Designing a minibinder against a DUF1440 domain-containing protein

The target is a DUF1440 domain-containing protein from Actinomadura.

Target sequence: MDRITRGLAAGAAGTTALNMVTYLDMAVRGRPASSTPEQSVEKLADVAGVDLGEGEKAENRKAGLGPMLGFGTGLGAGLLYGLLAGHRRFPRPVGAAVLTGLAMAGSSVPMTALGLTDPREWSASDWASDAVPHLAYGAVAALVYEALN

Starting binder sequence: GPSTPEDRKEYRRRKKQEAILALVARNLEYEIIIHGLMIAVKKAKEAGDKEAAKRRARMLAEAQAEQGKNVARLFKVLAQ

Co-folded model of the target and the binder:
Amino acid sequence: MDRITRGLAAGAAGTTALNMVTYLDMAVRGRPASSTPEQSVEKLADVAGVDLGEGEKAENRKAGLGPMLGFGTGLGAGLLYGLLAGHRRFPRPVGAAVLTGLAMAGSSVPMTALGLTDPREWSASDWASDAVPHLAYGAVAALVYEALN
Amino acid sequence: GPSTPEDRKEYRRRKKQEAILALVARNLEYEIIIHGLMIAVKKAKEAGDKEAAKRRARMLAEAQAEQGKNVARLFKVLAQ
Repeated sequence: MDRITRGLAAGAAGTTALNMVTYLDMAVRGRPASSTPEQSVEKLADVAGVDLGEGEKAENRKAGLGPMLGFGTGLGAGLLYGLLAGHRRFPRPVGAAVLTGLAMAGSSVPMTALGLTDPREWSASDWASDAVPHLAYGAVAALVYEALN
Repeated sequence: GPSTPEDRKEYRRRKKQEAILALVARNLEYEIIIHGLMIAVKKAKEAGDKEAAKRRARMLAEAQAEQGKNVARLFKVLAQ
């Protein structure tokens, strides 16, 4: 199977795992969904000069576009991994670590650059809330990528 | 069809990979449906439409349950 199809499939499976861990965390801890995806849409629209409107329409646009950024990041990290790794075989922990790092950087770097977060100010709980879902992403994505070899 | 031990092994490998791709694609469909339903539930609650909110919350729970079953199938295939 070619590296692009493998990478996209791995990224899709990883994204499912990430989201399921996030939903479980919300259920177990009773925490609200993050508003960061909507804030990212708002900042990107400002930078691009795109008018999202006002009131309920703007909120609905951000609510729809926020998850699209998440899907894009997860699929993109998997695709990038496929392009870099190709048909090479890595120990599963190595592939999982690389995919975790790609997914975390793919979300955290742009958000930090947009001024939406500052990792220097993250508590241990904040780090765990970010790292654990991305570890689930990397573990499942690596599993799927290797199974499609 | 597969006539040698090597042909049968390759056939099983291809079938496993086809199943993985199908289950991964199915999970992505559920992600889209679930996110759409989360927005729809939020909108119904904000509008004060209790009947729509209850109906949409039920649809969301059903979609989440179906995704969970599909993820379990994926892990079963990966373990083969």

All structures and outcomes described here are computed predictions, not experimental measurements.

The first candidate takes the starting binder as its parent, the design to beat, and changes K to R at position 43, in helix 1. The lysine only grazes target E56 and N60. Put simply, the edited binder is predicted to stick about as tightly as before. The arginine forms a hydrogen bond to N60, apparently of little value, and the parent stays.

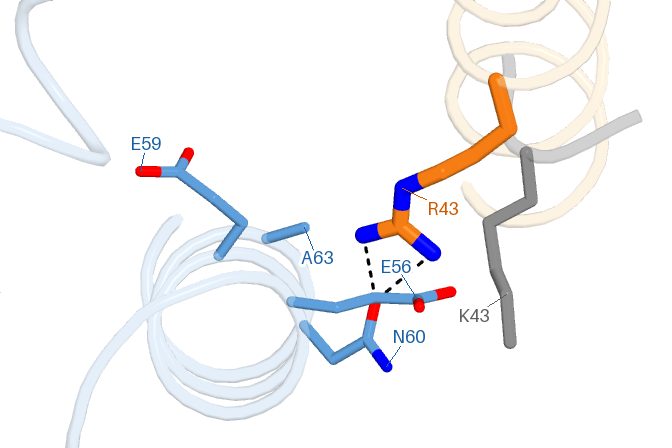
K to R at binder position 43 near target E56, E59, N60 and A63, with the old side chain gray, the new one orange and target residues blue. The close-ups each come from a single predicted structure, whose polar contacts are dashed; the text follows the consensus of the predictions, so the two can differ.

The next edit is L to F at position 78, in helix 2, where the leucine rests against target V144. Our model estimates that this greatly diminishes binding. The phenylalanine lies against target L143 and A147 instead, and binder N27 gains a hydrogen bond to target T16. The ring may be too bulky to sit where leucine does, so L78 stays.

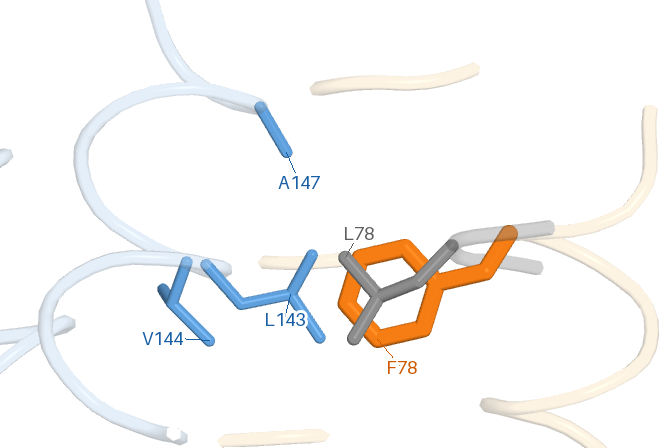
L to F at binder position 78, with target L143, V144 and A147.

Also in helix 2, Q to F at position 64 replaces a glutamine that just brushes target Y23. The binder with this edit roughly matches the parent in predicted binding. The new ring packs against Y23, and binder Q17 picks up target M1, but extra contact need not bring extra affinity. The edit is not kept.

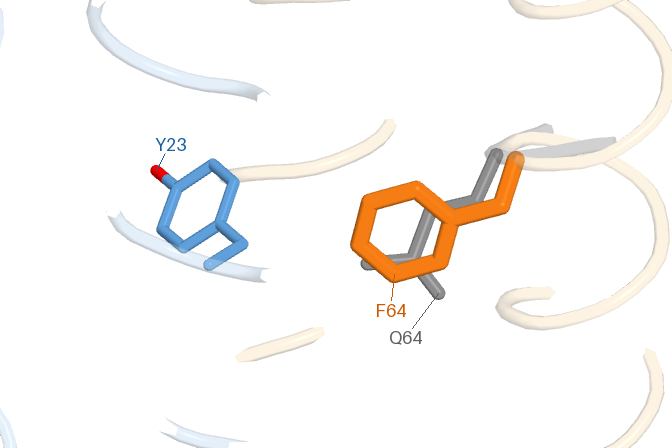
Q to F at binder position 64, with target Y23.

In helix 1, I to G at position 32 removes a side chain that leans on target F71. For this edit, computed binding is about steady. Glycine makes no lasting contact, and binder E31 and H35 also lose their packing against F71. These particular contacts seem dispensable, though the parent remains unchanged.

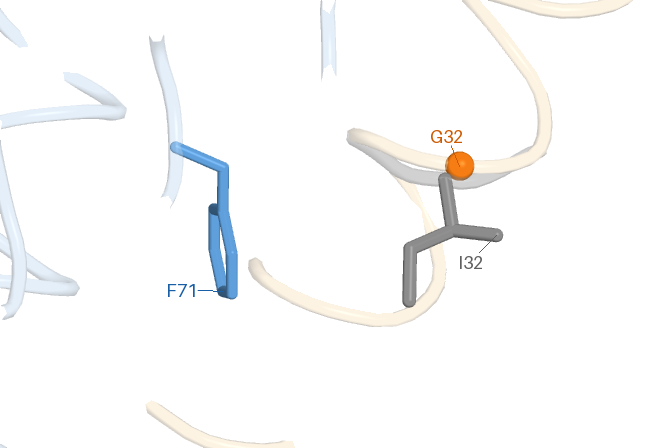
I to G at binder position 32, with target F71.

R to H at position 13 alters a helix 1 residue that hydrogen-bonds to the backbone of target N149. Compared with the parent, this candidate shows essentially no change in predicted affinity. Histidine makes the same bond, which probably explains the tolerance, while binder Q17 gains contact with target M1 and loses its bond to the A147 backbone. R13 stays.

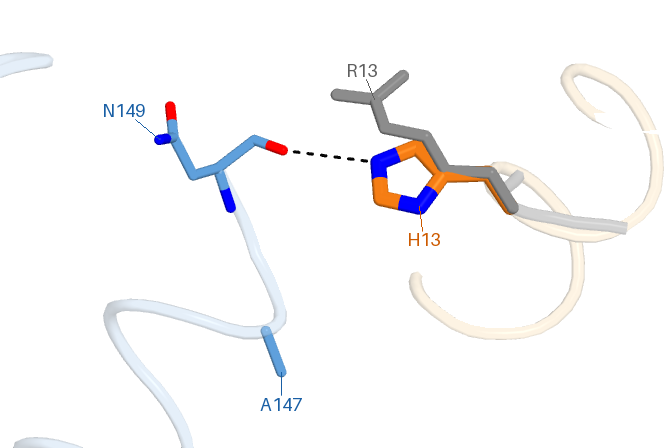
R to H at binder position 13, with target A147 and N149.

L to K at position 78 puts a charge in place of the leucine that touches target V144. Put simply, the binder is expected to stick far less tightly, and the edit is dropped. No reliable bound structure emerges, so there are no new contacts to read. A plausible cause is the cost of burying a charge against a nonpolar surface.

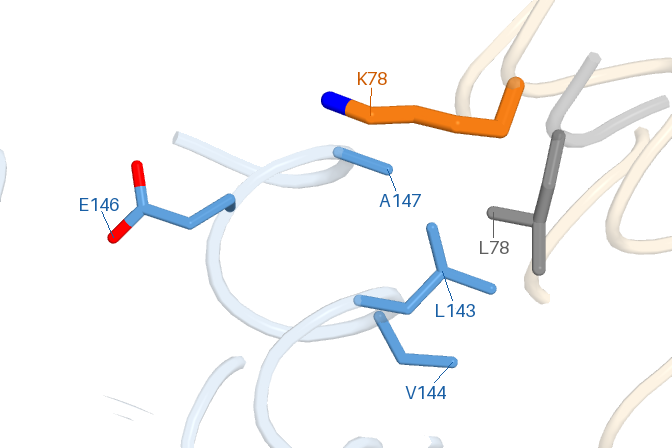
L to K at binder position 78, with target L143, V144, E146 and A147.

L to K at position 28, in helix 1, replaces a leucine lying against target F71. Our model estimates that binding falls, so the parent stands. The lysine touches target A12 and hydrogen-bonds to its backbone. Other contacts shift: binder E31, for example, trades its bond to target N19 for one to T16, and binder H35 leaves F71. A charge probably suits this largely nonpolar patch poorly.

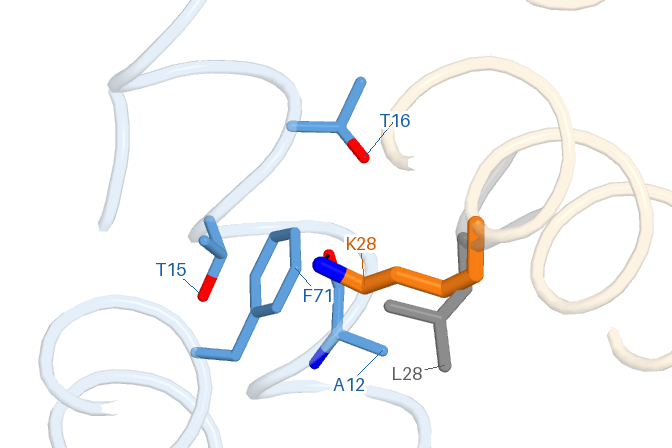
L to K at binder position 28, with target A12, T15, T16 and F71.

H to A at position 35, in helix 1, removes a ring that hydrogen-bonds to target Y23 and touches P67 and F71. This candidate is predicted to outbind the parent and becomes the new parent. Alanine keeps only the P67 contact, and binder Q17 loses its bond to target N149. However, target T16 gains a hydrogen bond from binder E31 and packing from binder Q67. The smaller residue may let the helices settle more favorably around T16.

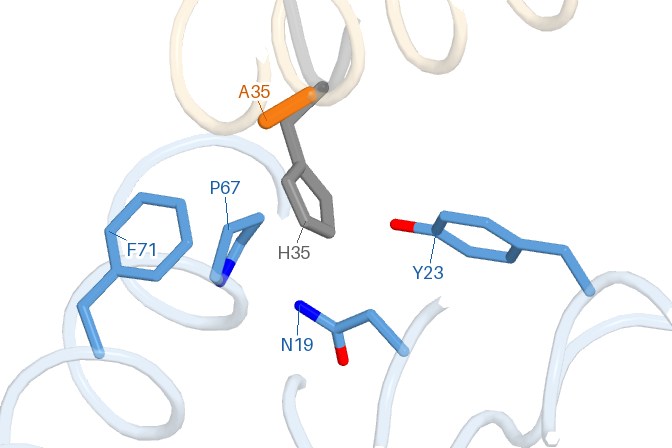
H to A at binder position 35, with target N19, Y23, P67 and F71.

On this parent, K to D at position 43 reverses the charge of a residue that only skims target N60. For this edit, predicted binding is lower, and K43 stays. Aspartate skims N60 too, so the contacts do not explain the loss. Repulsion from nearby target E56 is possible and would fit the tolerance for arginine.

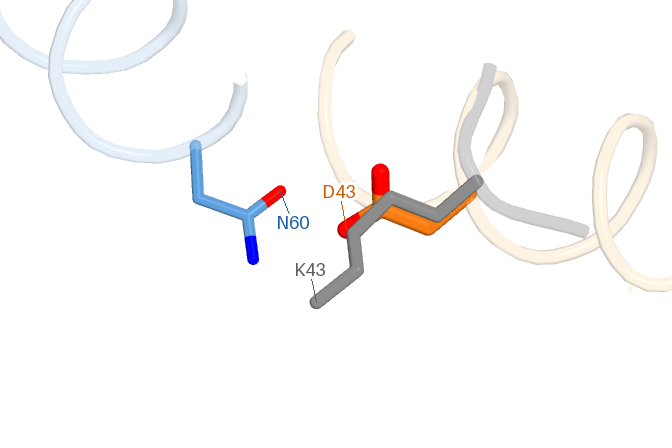
K to D at binder position 43, with target N60.

L to A at position 78 shortens a side chain that now meets both target L143 and V144. Relative to the parent, the candidate shows a loss of modelled affinity and is set aside. Alanine reaches only L143. Binder L74 picks up V144, among other shifts, while binder A35 loses target P67. Alanine likely fills too little of the space that leucine occupies.

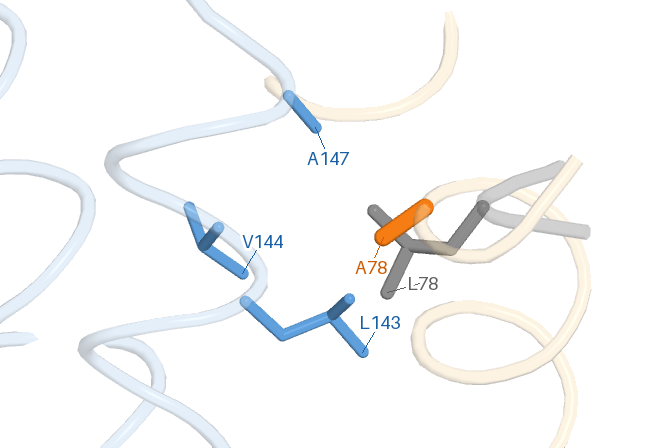
L to A at binder position 78, with target L143, V144 and A147.

F to Y at position 75, in helix 2, adds a hydroxyl to a ring that touches target L143. Put simply, the binder is predicted to hold on much as before. The tyrosine lies against target V140 instead, perhaps an even exchange of nonpolar contacts. The parent keeps F75.

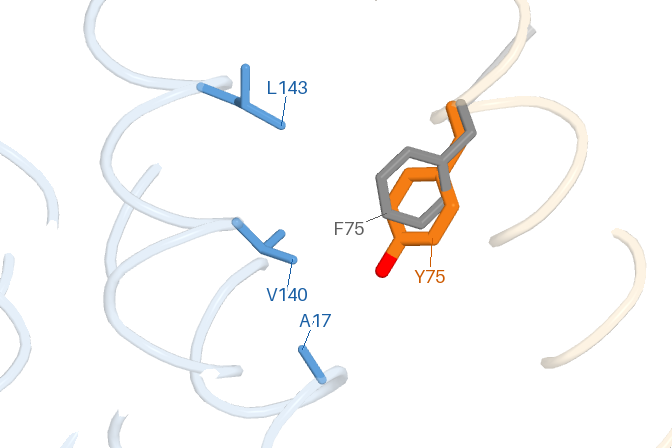
F to Y at binder position 75, with target A17, V140 and L143.

Q to I at position 17, in helix 1, replaces a glutamine that hydrogen-bonds to the backbone of target A147 and L148 and packs against L148. Our model estimates that this sharply weakens binding, so Q17 stays. Isoleucine still touches L148, but its side chain cannot form hydrogen bonds, which is the likely cost. Binder Q67 also loses contact with target T16.

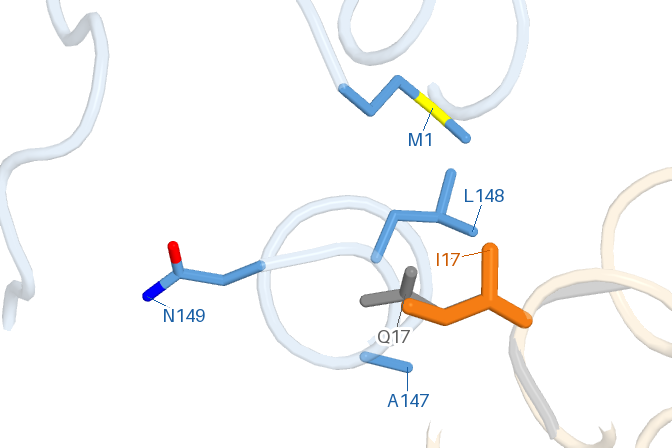
Q to I at binder position 17, with target M1, A147, L148 and N149.

V to K at position 71, in helix 2, changes a residue that sits against target M20. This candidate falls far short of the parent in predicted binding and is dropped. The model cannot place it on the target with confidence. A long, charged side chain is presumably a poor substitute for a compact, nonpolar one beside methionine.

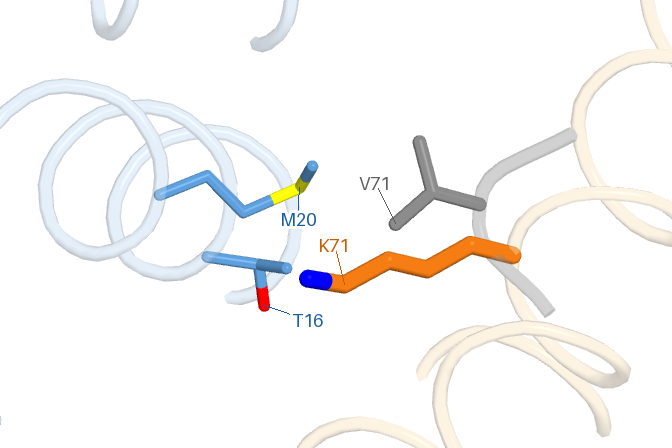
V to K at binder position 71, with target T16 and M20.

L to W at position 78 exchanges the leucine on target L143 and V144 for tryptophan. For this edit, computed binding is much lower, and the bound arrangement is uncertain. L78 stays. Taken with phenylalanine, lysine and alanine, the result suggests that this site selects for both moderate size and nonpolar character.

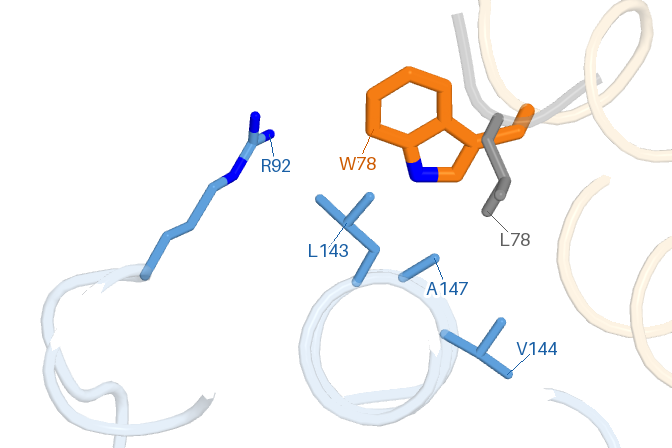
L to W at binder position 78, with target R92, L143, V144 and A147.

E to Q at position 31, in helix 1, neutralizes a glutamate that hydrogen-bonds to target T16 and N19 and packs against both and F71. Compared with the parent, the candidate loses predicted affinity and is not kept. Glutamine preserves the packing and the N19 bond but lacks the T16 bond. That bond, the negative charge or both probably matter, and a new contact between binder V24 and target A13 does not compensate.

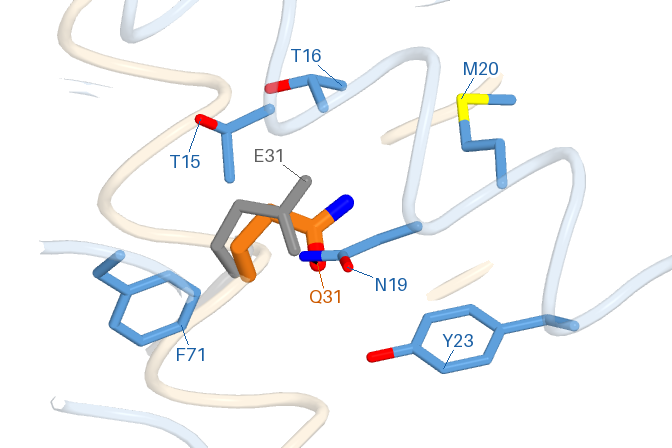
E to Q at binder position 31, with target T16, N19, F71 and neighboring residues.

L to F at position 28 replaces a leucine that has no consistent target contact in the current parent. Put simply, the edit is predicted to make the binder stick more tightly, and it joins A35 in the new parent. The ring packs against target A12, T15, F71 and L75, while binder V24 gains target A13. Phenylalanine appears to fill a mostly nonpolar hollow that leucine underfills and lysine suits poorly.

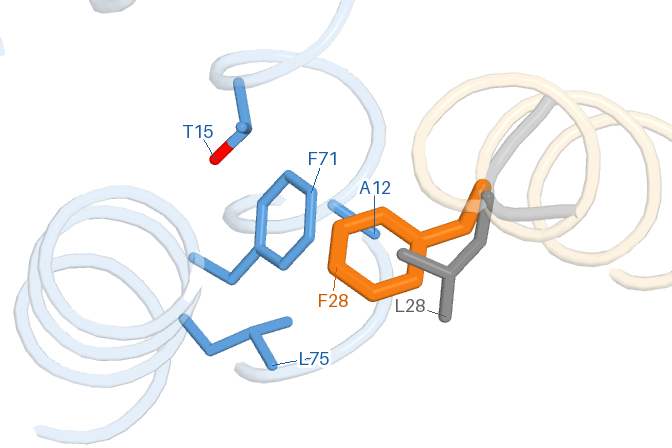
L to F at binder position 28, with target A12, T15, F71 and L75.

Q to F at position 17 replaces a glutamine that now hydrogen-bonds to the backbone of target A147, L148 and N149 while resting on L148. Our model estimates a large drop in binding and finds no trustworthy placement for this binder. Like isoleucine, phenylalanine cannot supply those hydrogen bonds, which again points to a need for the polar amide. Q17 stays.

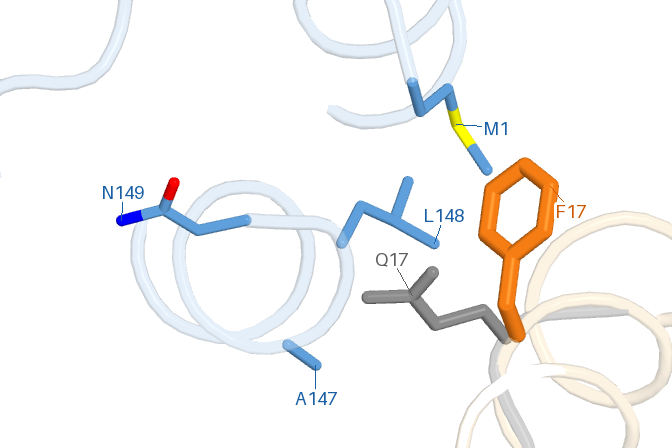
Q to F at binder position 17, laid onto the parent's pose, with target M1, A147, L148 and N149.

E to D at position 31 shortens the acidic side chain that bonds to target T16 and N19 and packs against both and F71. The binder with this edit is predicted to outbind the parent, and the edit is kept. Aspartate retains the hydrogen bonds and gives up the packing against N19, so the contacts alone do not explain the gain. A shorter side chain may lose less freedom on binding while keeping the charge that glutamine lacks.

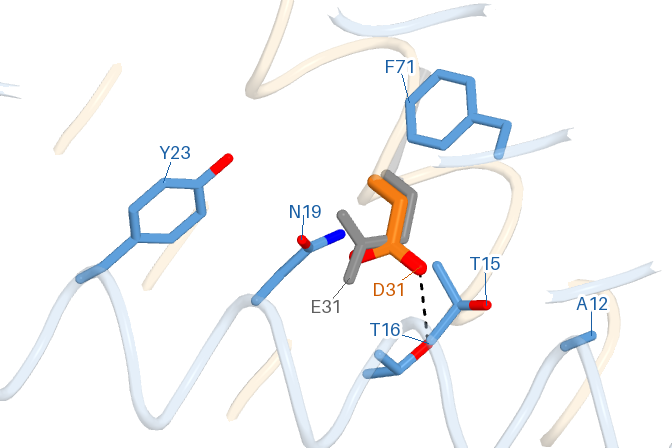
E to D at binder position 31, with target T16, N19, F71 and neighboring residues.

The best design overall carries H to A at position 35, L to F at position 28 and E to D at position 31. Its predicted binding is far better than that of the starting binder, and its interface is modelled with confidence.

Final binder sequence: GPSTPEDRKEYRRRKKQEAILALVARNFEYDIIIAGLMIAVKKAKEAGDKEAAKRRARMLAEAQAEQGKNVARLFKVLAQ

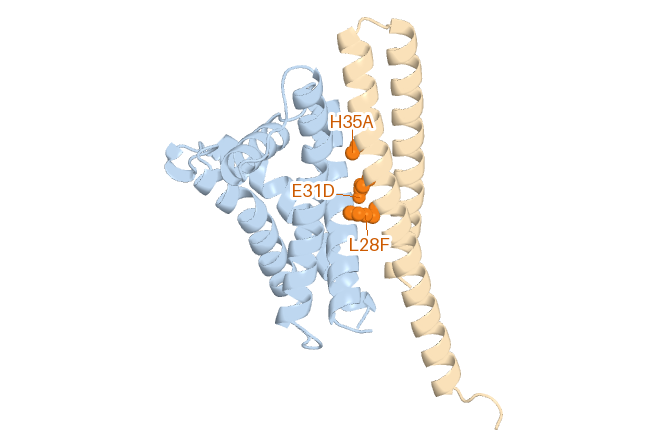
The whole final complex, with the target pale blue, the binder pale orange and the side chains that differ from the start as orange spheres.

Against this target, the predictions favor a binder whose helix 1 offers an aromatic ring at position 28 for the patch around target F71 and L75, a short acid at 31 to bond with target T16 and N19, and a small residue at 35 beside target P67. They also favor glutamine at 17, where it bonds to the backbone at the end of the target chain. On helix 2, they favor keeping valine at 71 against target M20 and leucine at 78 by target L143 and V144.

Binder positions 13, 32, 64 and 75 each tolerate the one substitution tried, and position 43 accepts either lysine or arginine, with K43 forming a salt bridge to target E56 in the final model. The predictions argue against lysine at 28, 71 or 78, aspartate at 43, a neutral amide at 31, nonpolar replacements at 17, and either an aromatic ring or a much smaller side chain at 78.